# Mutating a minibinder against a protein adenylyltransferase

How can one small protein complement a surface that is greasy in one place, acidic in another and aromatic in a third? This site on a protein adenylyltransferase posed that problem for a 73-residue minibinder. Nonpolar groups gain from leaving water, while charged groups pay for burial unless they find a partner. All structures and binding outcomes here were computed, and none was measured experimentally.

Target sequence: MKKDEKIRSLKEILSHRNEIISIAKSHGADNIRIFGSFVRGEQTEDSDLDILADIDASRNLLDQVALIRELEDFLQIKIDIVEPECLHWYIKDKILHEAISL

Starting binder: SNEELKQLVKDLAEIKLKKLRRYLSPFPRIVREGERIYDDFMREINSINPENRDRMVEAFTKFYNQMARLLKQ

Predicted starting complex, target first:
């Protein structure tokens, strides 16, 4: 018997943009963008949502971990946060060109 | 809880390794170094009593910084 899991869409994620931005700003994250499989329409039910963000340099990693937990609780999707400065040069231009700003 | 923190940082490390393998597969030396960084973290975090939050935070911070340095080439 097949599981009735719904594959989430980019449009659905974008319908929550104001709350996502609010949660992110409360944890020192700004300039929020989405990239990866959700943007390309390749996501599966197990895909994480790839978020590109500028993180306040004064924040520690526990703030980032808490942000991820809060977004996962709100969206019910696994979350990965990536800072543009941590992108390897091989993939950076691709990711920055495909990214969609909230 | 301390157990939830331990599991969360292990899950995050696994996601970072999975993405390294997926996106940087054309660079096997980078992938192997990332695998060593991940293996070292997993051995360290599994040896840390969850009551010792400071050691868990230190281990994850080291992992995160090593991965970031690897990716900033």
């Amino acid at each position: 018997m097949k599981k009735d899991e719904k594959i989430r869409s980019l449009k659905e994620i974008l319908s929550h943009r104001n709350e996502i931005i609010s949660i992110a700003k409360s944890h020192g994250a700004d300039n929020i963008r989405i990239f990866g499989s959700f943007v390309r329409g390749e996501q599966t039910e197990d895909s994480d949502l790839d978020i590109l963000a500028d993180i306040d340099a004064s924040r520690n990693l526990l703030d980032q971990v808490a942000l991820i937990r809060e977004l996962e609780d709100f969206l019910q999707i696994k979350i990965d946060i990536v800072e543009p400065e941590c992108l390897h040069w091989y993939i950076k231009d691709k990711i920055l060109h495909e990214a969609i700003s909230l | 809880s301390n157990e939830e923190l331990k599991q969360l940082v292990k899950d995050l490390a696994e996601i970072k390794l999975k993405k390294l393998r997926r996106y940087l597969s054309p660079f096997p030396r980078i992938v192997r170094e990332g695998e060593r960084i991940y293996d070292d973290f997993m051995r360290e975090i599994n040896s840390i009593n969850p009551e010792n939050r400071d050691r868990m935070v230190e281990a994850f911070t080291k992992f995160y910084n090593q991965m970031a340095r690897l990716l900033k080439q």

Each round mutated the reference, the best binder so far, and was compared with it.

## Round 1: L24Q

Binder Leu24 sat in a loop against the target's His88 and Tyr90. With glutamine there, predicted affinity decreased. No reliable binding mode emerged, perhaps because a polar amide suited those rings less well than a hydrocarbon did.

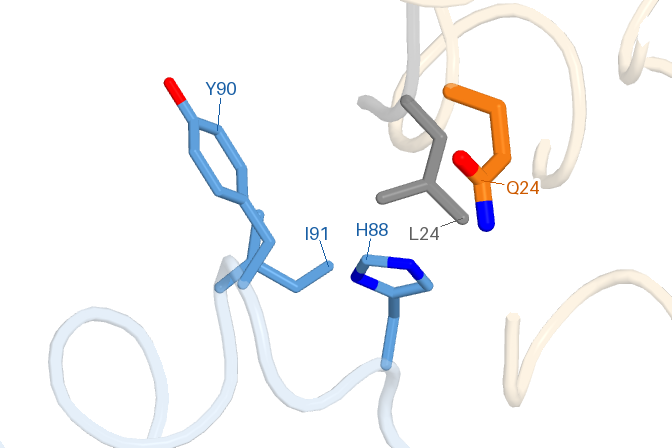
L24Q beside target His88, Tyr90 and Ile91, with the old side chain gray, the new one orange and target residues blue. Dashes in these pictures mark polar contacts in a single prediction; only those that persist from model to model count as bonds in the text.

## Round 2: L70A

Leu70, on the binder's third helix, had no consistent partner on the target. Trimming it to alanine left predicted affinity about the same. Alanine made no steady contact either, suggesting that the position mattered little to the interface. The reference kept leucine.

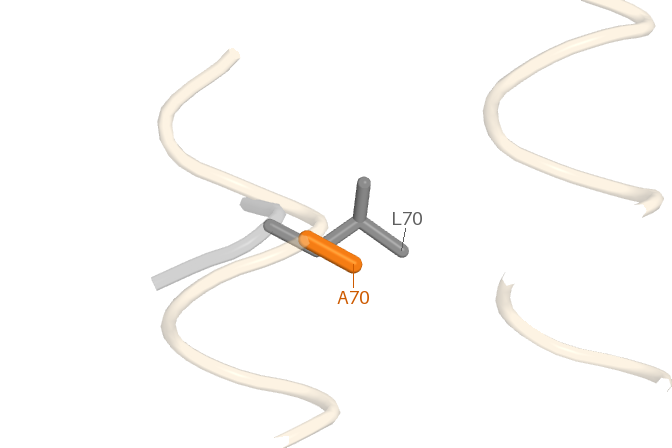
L70A, with no target residue near enough to draw.

## Round 3: K19G and F27G

Lys19, on the binder's first helix, formed salt bridges with target Asp48 and Asp50 and leaned on Asp80. The binder's loop residue Phe27 lay against target Trp89 and Tyr90. Changing both to glycine was computed to be highly unfavorable. The binder could no longer be placed with confidence, and lost charge pairing, lost ring packing or extra flexibility could each have contributed.

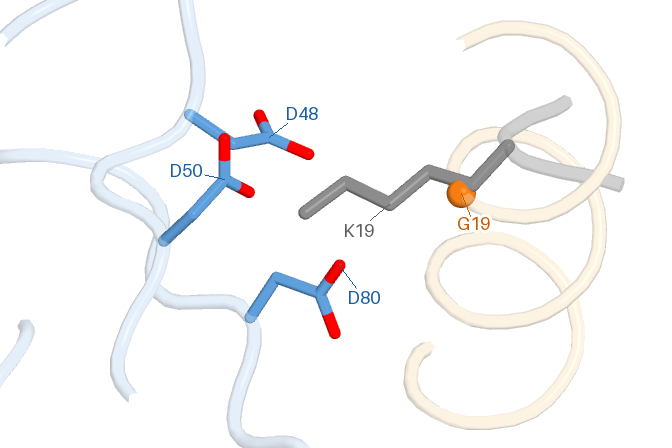
K19G near target Asp48, Asp50 and Asp80.

## Round 4: F60W and L70Y

On the binder's third helix, Phe60 covered target Leu61 and Val65, while Leu70 lacked a steady contact. Predicted affinity fell with tryptophan and tyrosine in their places. The bound arrangement became uncertain. Tryptophan may have crowded the nonpolar patch, but neither mutation was tested alone.

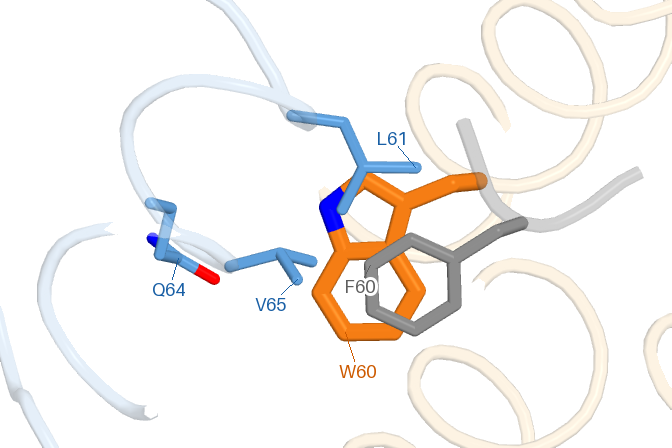
F60W with target Leu61, Gln64 and Val65.

## Round 5: V9L

Val9, on the binder's first helix, made no lasting contact with the target. Lengthening it to leucine increased predicted affinity, and V9L joined the reference. Leu9 reached target Val65, which binder Leu8 no longer touched. The extra carbon probably helped bury that nonpolar surface, and leucine is also a better helix former than valine.

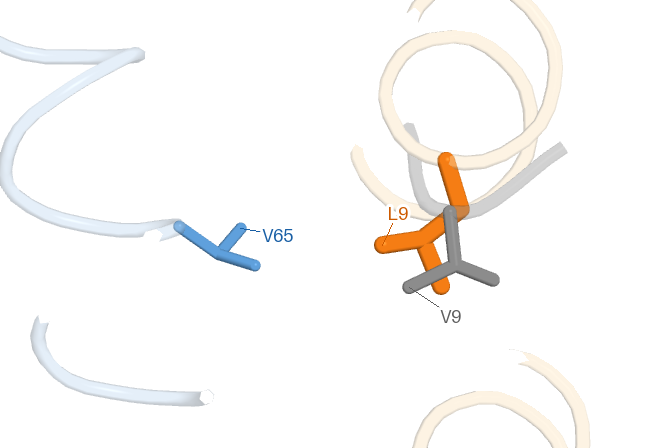
V9L next to target Val65.

## Round 6: L8K

Binder Leu8 now rested on target Arg69. Lysine in its place was computed to be unfavorable. It kept that contact and added a salt bridge to target Glu72, but binder Leu9 lost target Val65 and binder Ile15 lost target Asp48. The new ion pair apparently did not repay the lost packing.

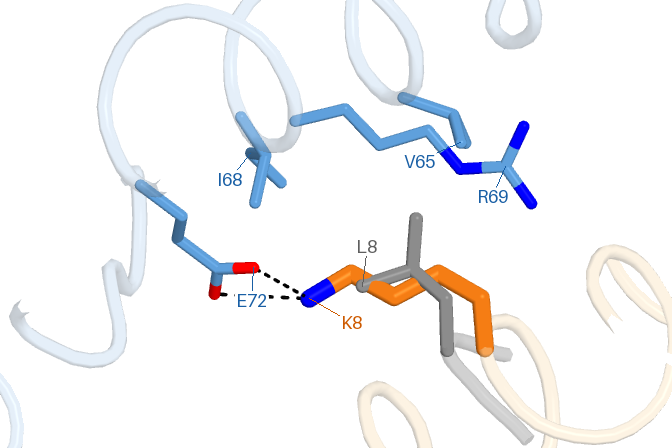
L8K among target Val65, Ile68, Arg69 and Glu72.

## Round 7: L8N and K16R

Binder Leu8, against target Arg69, became asparagine. Binder Lys16, which paired with target Asp80 and hydrogen-bonded to the backbone of Ile81, became arginine. Predicted affinity decreased sharply, leaving no dependable model of the complex. Arginine's broad tip may have fitted poorly, or asparagine may have weakened the helix.

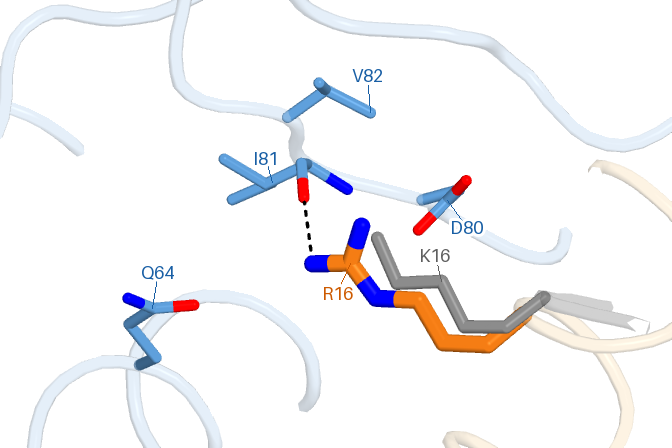
K16R with target Gln64, Asp80, Ile81 and Val82.

## Round 8: K19H

In this reference, binder Lys19 formed salt bridges with target Asp48, Asp50 and Asp80. Histidine brought a large decrease in predicted affinity. No convincing complex remained, plausibly because histidine, shorter and mostly neutral, could not satisfy the acidic cluster.

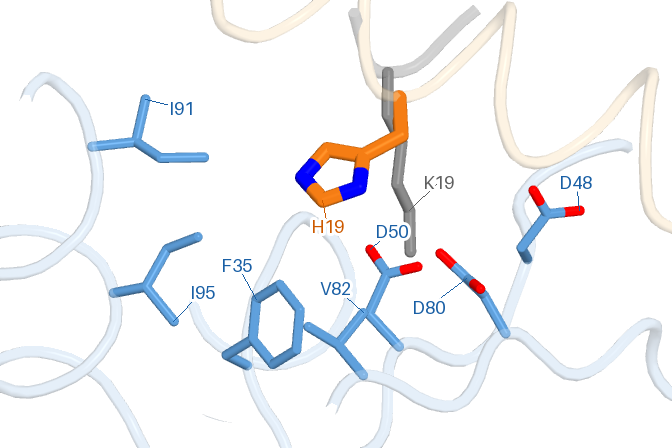
K19H amid target Phe35, Asp48, Asp50, Asp80, Val82, Ile91 and Ile95.

## Round 9: L9Y and L71E

Binder Leu9 touched target Val65, and binder Leu71, on the third helix, grazed target Cys86 and His88. Introducing tyrosine and glutamate, respectively, was computed to be strongly unfavorable. The binder's placement was unresolved. Either excess bulk at position 9 or the new charge at 71 could have been responsible.

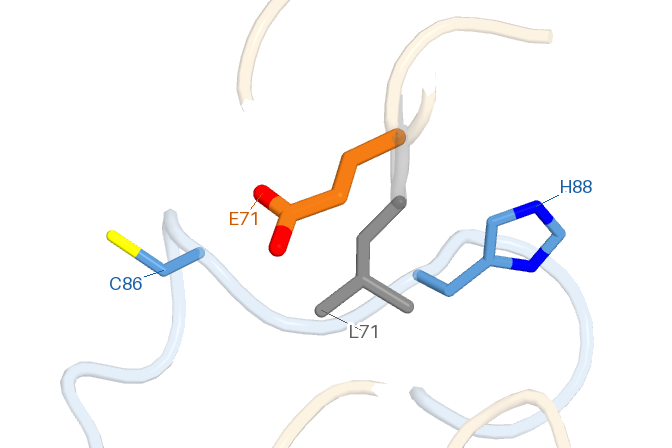
L71E beside target Cys86 and His88.

## Round 10: F27E and Q73I

Glutamate replaced binder Phe27, which lay on target Trp89 and Tyr90. Isoleucine replaced the binder's terminal Gln73, whose backbone hydrogen-bonded to target His88. Predicted affinity dropped steeply, and the modelled complex was unreliable. Putting a charge against aromatic rings was a plausible cost, though the two effects could not be separated.

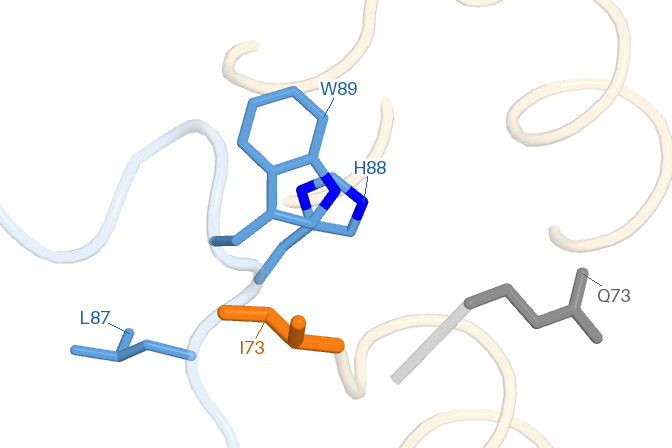
Q73I, with the variant laid onto the earlier design's pose, near target Leu87, His88 and Trp89.

## Round 11: L12R

Leu12, on the binder's first helix, sat against target Ile68. Arginine there decreased predicted affinity. It still touched Ile68 and added a hydrogen bond to the backbone of target Ile79, while binder Ile15 lost target Asp48. Bringing a charge onto the greasy patch probably cost more than the bond returned.

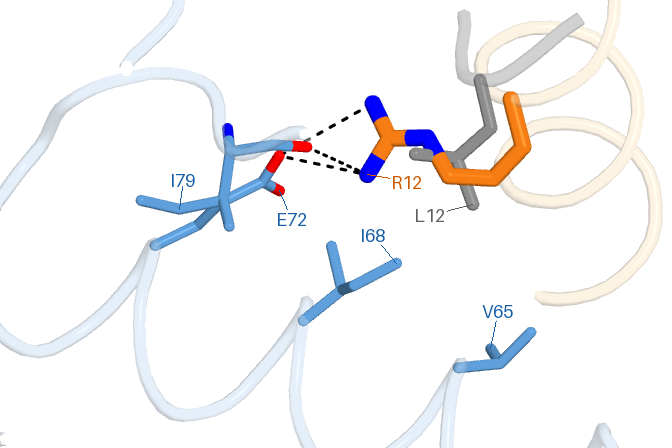
L12R with target Val65, Ile68, Glu72 and Ile79.

## Round 12: F27H and V57N

Binder Phe27, on target Trp89 and Tyr90, became histidine, and binder Val57, on target Leu62, became asparagine. The pair was computed to be unfavorable. Asn57 still met Leu62, but His27 kept only Tyr90, and binder Lys19 parted from target Asp80. Both mutations made nonpolar contacts more polar, so either could have hurt.

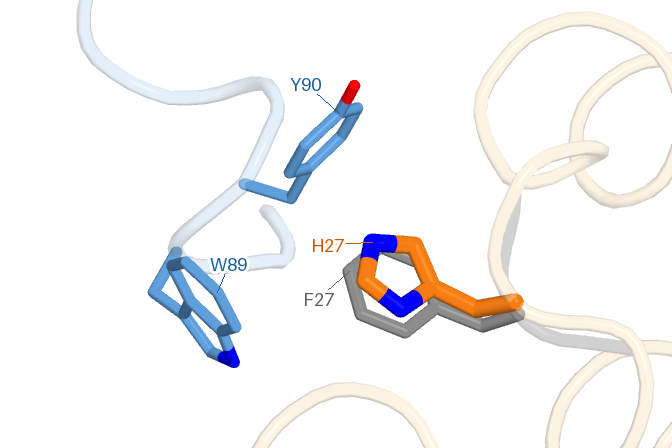
F27H beside target Trp89 and Tyr90.

## Round 13: Q73F

Binder Gln73 held target His88 through a backbone hydrogen bond. When it became phenylalanine, predicted affinity decreased greatly, and no trustworthy bound structure was obtained. The contacts did not explain this, since phenylalanine offers the same backbone.

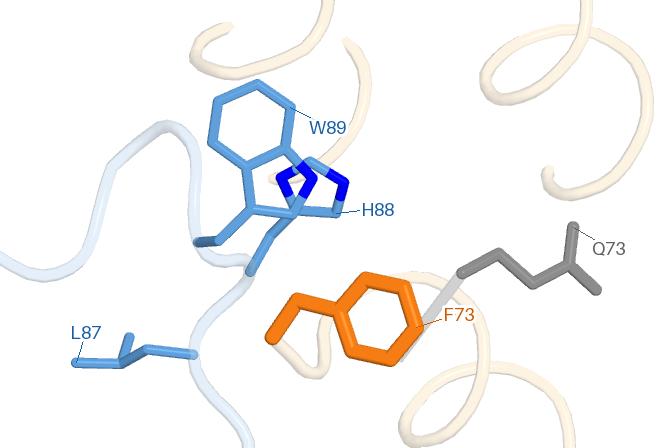
Q73F, with the variant overlaid on the earlier design's pose, near target Leu87, His88 and Trp89.

## Round 14: L12I

Binder Leu12, in contact with target Ile68, was exchanged for its isomer isoleucine. Predicted affinity increased greatly, and L12I entered the reference alongside V9L.

Ile12 touched both Val65 and Ile68 on the target. Binder Leu8 regained Val65, binder Phe27 reached target His88, and binder Tyr64 hydrogen-bonded to target Gln64, although binder Lys19 lost target Asp80. Branching nearer the backbone probably fitted the nonpolar patch better and let the wider interface settle.

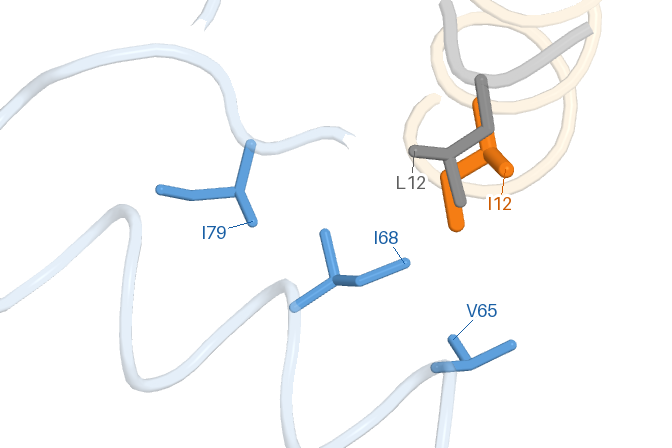
L12I with target Val65, Ile68 and Ile79.

## Round 15: F27Y

Binder Phe27 now contacted target His88, Trp89 and Tyr90. Adding a hydroxyl to make tyrosine was computed to be very unfavorable. The ring kept Trp89 and Tyr90 but lost His88, which binder Ile30 picked up. These modest shifts hardly explained so large an effect, though the hydroxyl may have lacked room or a partner.

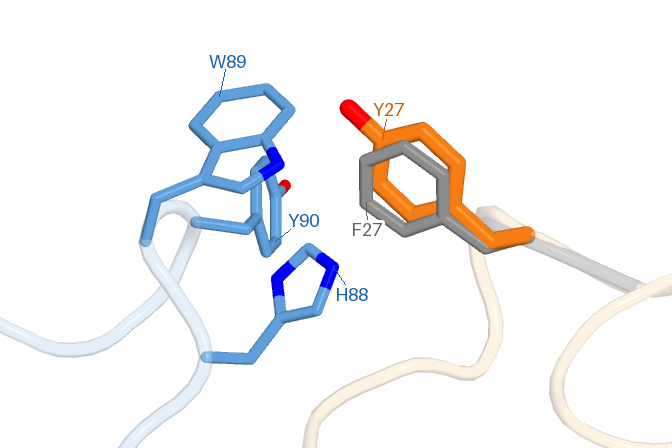
F27Y against target His88, Trp89 and Tyr90.

## Round 16: L24Q

Binder Leu24 still lay on target His88 and Tyr90 when glutamine was tried in the updated reference. Predicted affinity fell sharply. Gln24 touched and hydrogen-bonded to His88 but gave up Tyr90, and binder Phe27 lost His88. As in round 1, nonpolar cover for these rings seemed more valuable than a polar group.

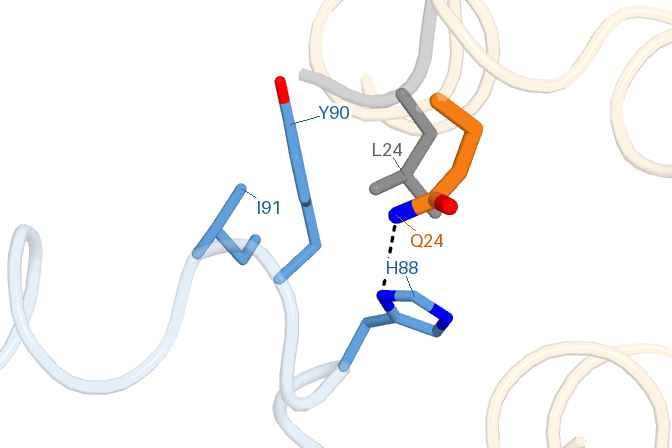
L24Q near target His88, Tyr90 and Ile91.

## Round 17: Y64F and A68K

On the binder's third helix, Tyr64 rested on target Leu61 and hydrogen-bonded to target Gln64, while Ala68 had no regular partner. Phenylalanine and lysine in their places were computed to be favorable, and both were carried forward. Phe64 kept Leu61 without the hydrogen bond, and Lys68 reached target Cys86. Lysine's long chain may have supplied packing that alanine could not, but this round alone could not assign credit.

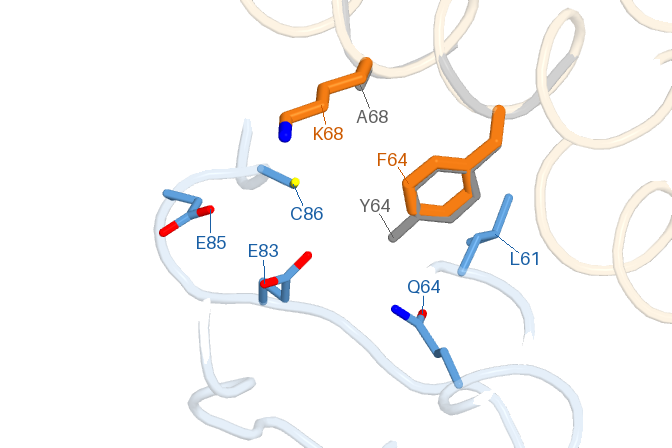
Y64F and A68K with target Leu61, Gln64, Glu83, Glu85 and Cys86.

## Round 18: F64Y

Binder Phe64, on target Leu61, was returned to tyrosine while Lys68 stayed. Predicted affinity was essentially unchanged, so the reference kept phenylalanine. Tyr64 retained Leu61 and hydrogen-bonded to target Glu83. The hydroxyl therefore appeared dispensable, pointing to A68K as the likely source of the preceding gain.

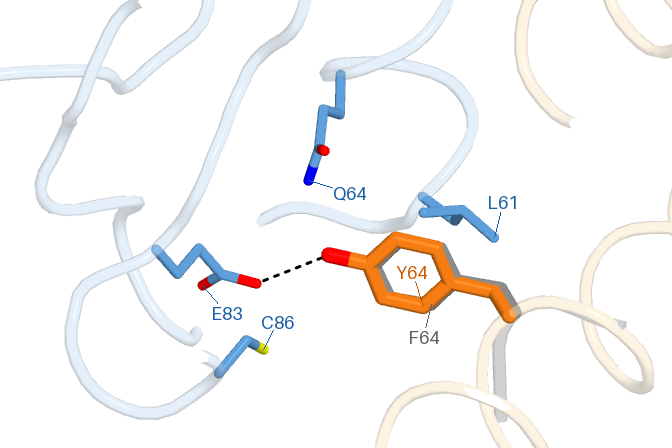
F64Y with target Leu61, Gln64, Glu83 and Cys86.

## The design with V9L, L12I, Y64F and A68K

The round 17 design was the best overall, with a confidently modelled interface and far higher predicted affinity than the start.

Final binder: SNEELKQLLKDIAEIKLKKLRRYLSPFPRIVREGERIYDDFMREINSINPENRDRMVEAFTKFFNQMKRLLKQ

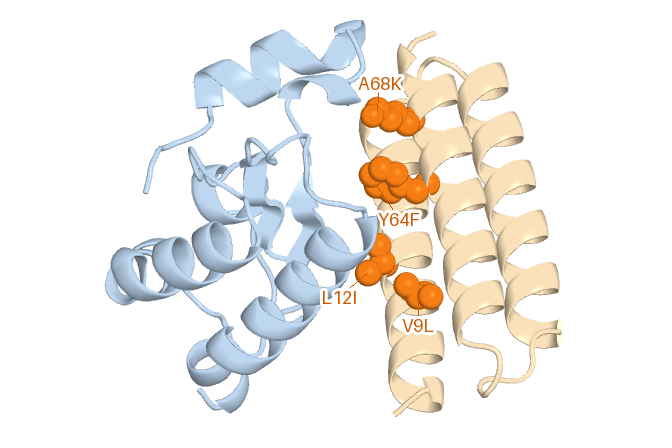
The whole final complex, with the target pale blue, the binder pale orange and side chains that differ from the start as orange spheres.

## What this target wants from a binder

At target Val65 and Ile68, the predictions favored well-fitted aliphatic side chains: leucine at binder positions 8 and 9, and especially isoleucine at 12. Binder Val57, Phe60 and an aromatic ring at 64 covered the adjoining target Leu61 and Leu62.

At the target's acidic cluster, the favored design paired binder Lys19 with Asp48 and Asp50, and binder Lys16 with Asp80, though only position 19 was mutated alone. Around target His88, Trp89 and Tyr90, the predictions preferred the binder's nonpolar Leu24 and Phe27 and, for unclear reasons, its terminal Gln73. They also appeared to favor binder Lys68 against target Cys86.

The predictions argued against positive charge at binder positions 8 and 12, histidine at 19, polar groups at 24 and 27, and phenylalanine at 73. Where a new hydrogen bond or salt bridge came at the price of a leucine in the interface, predicted affinity decreased.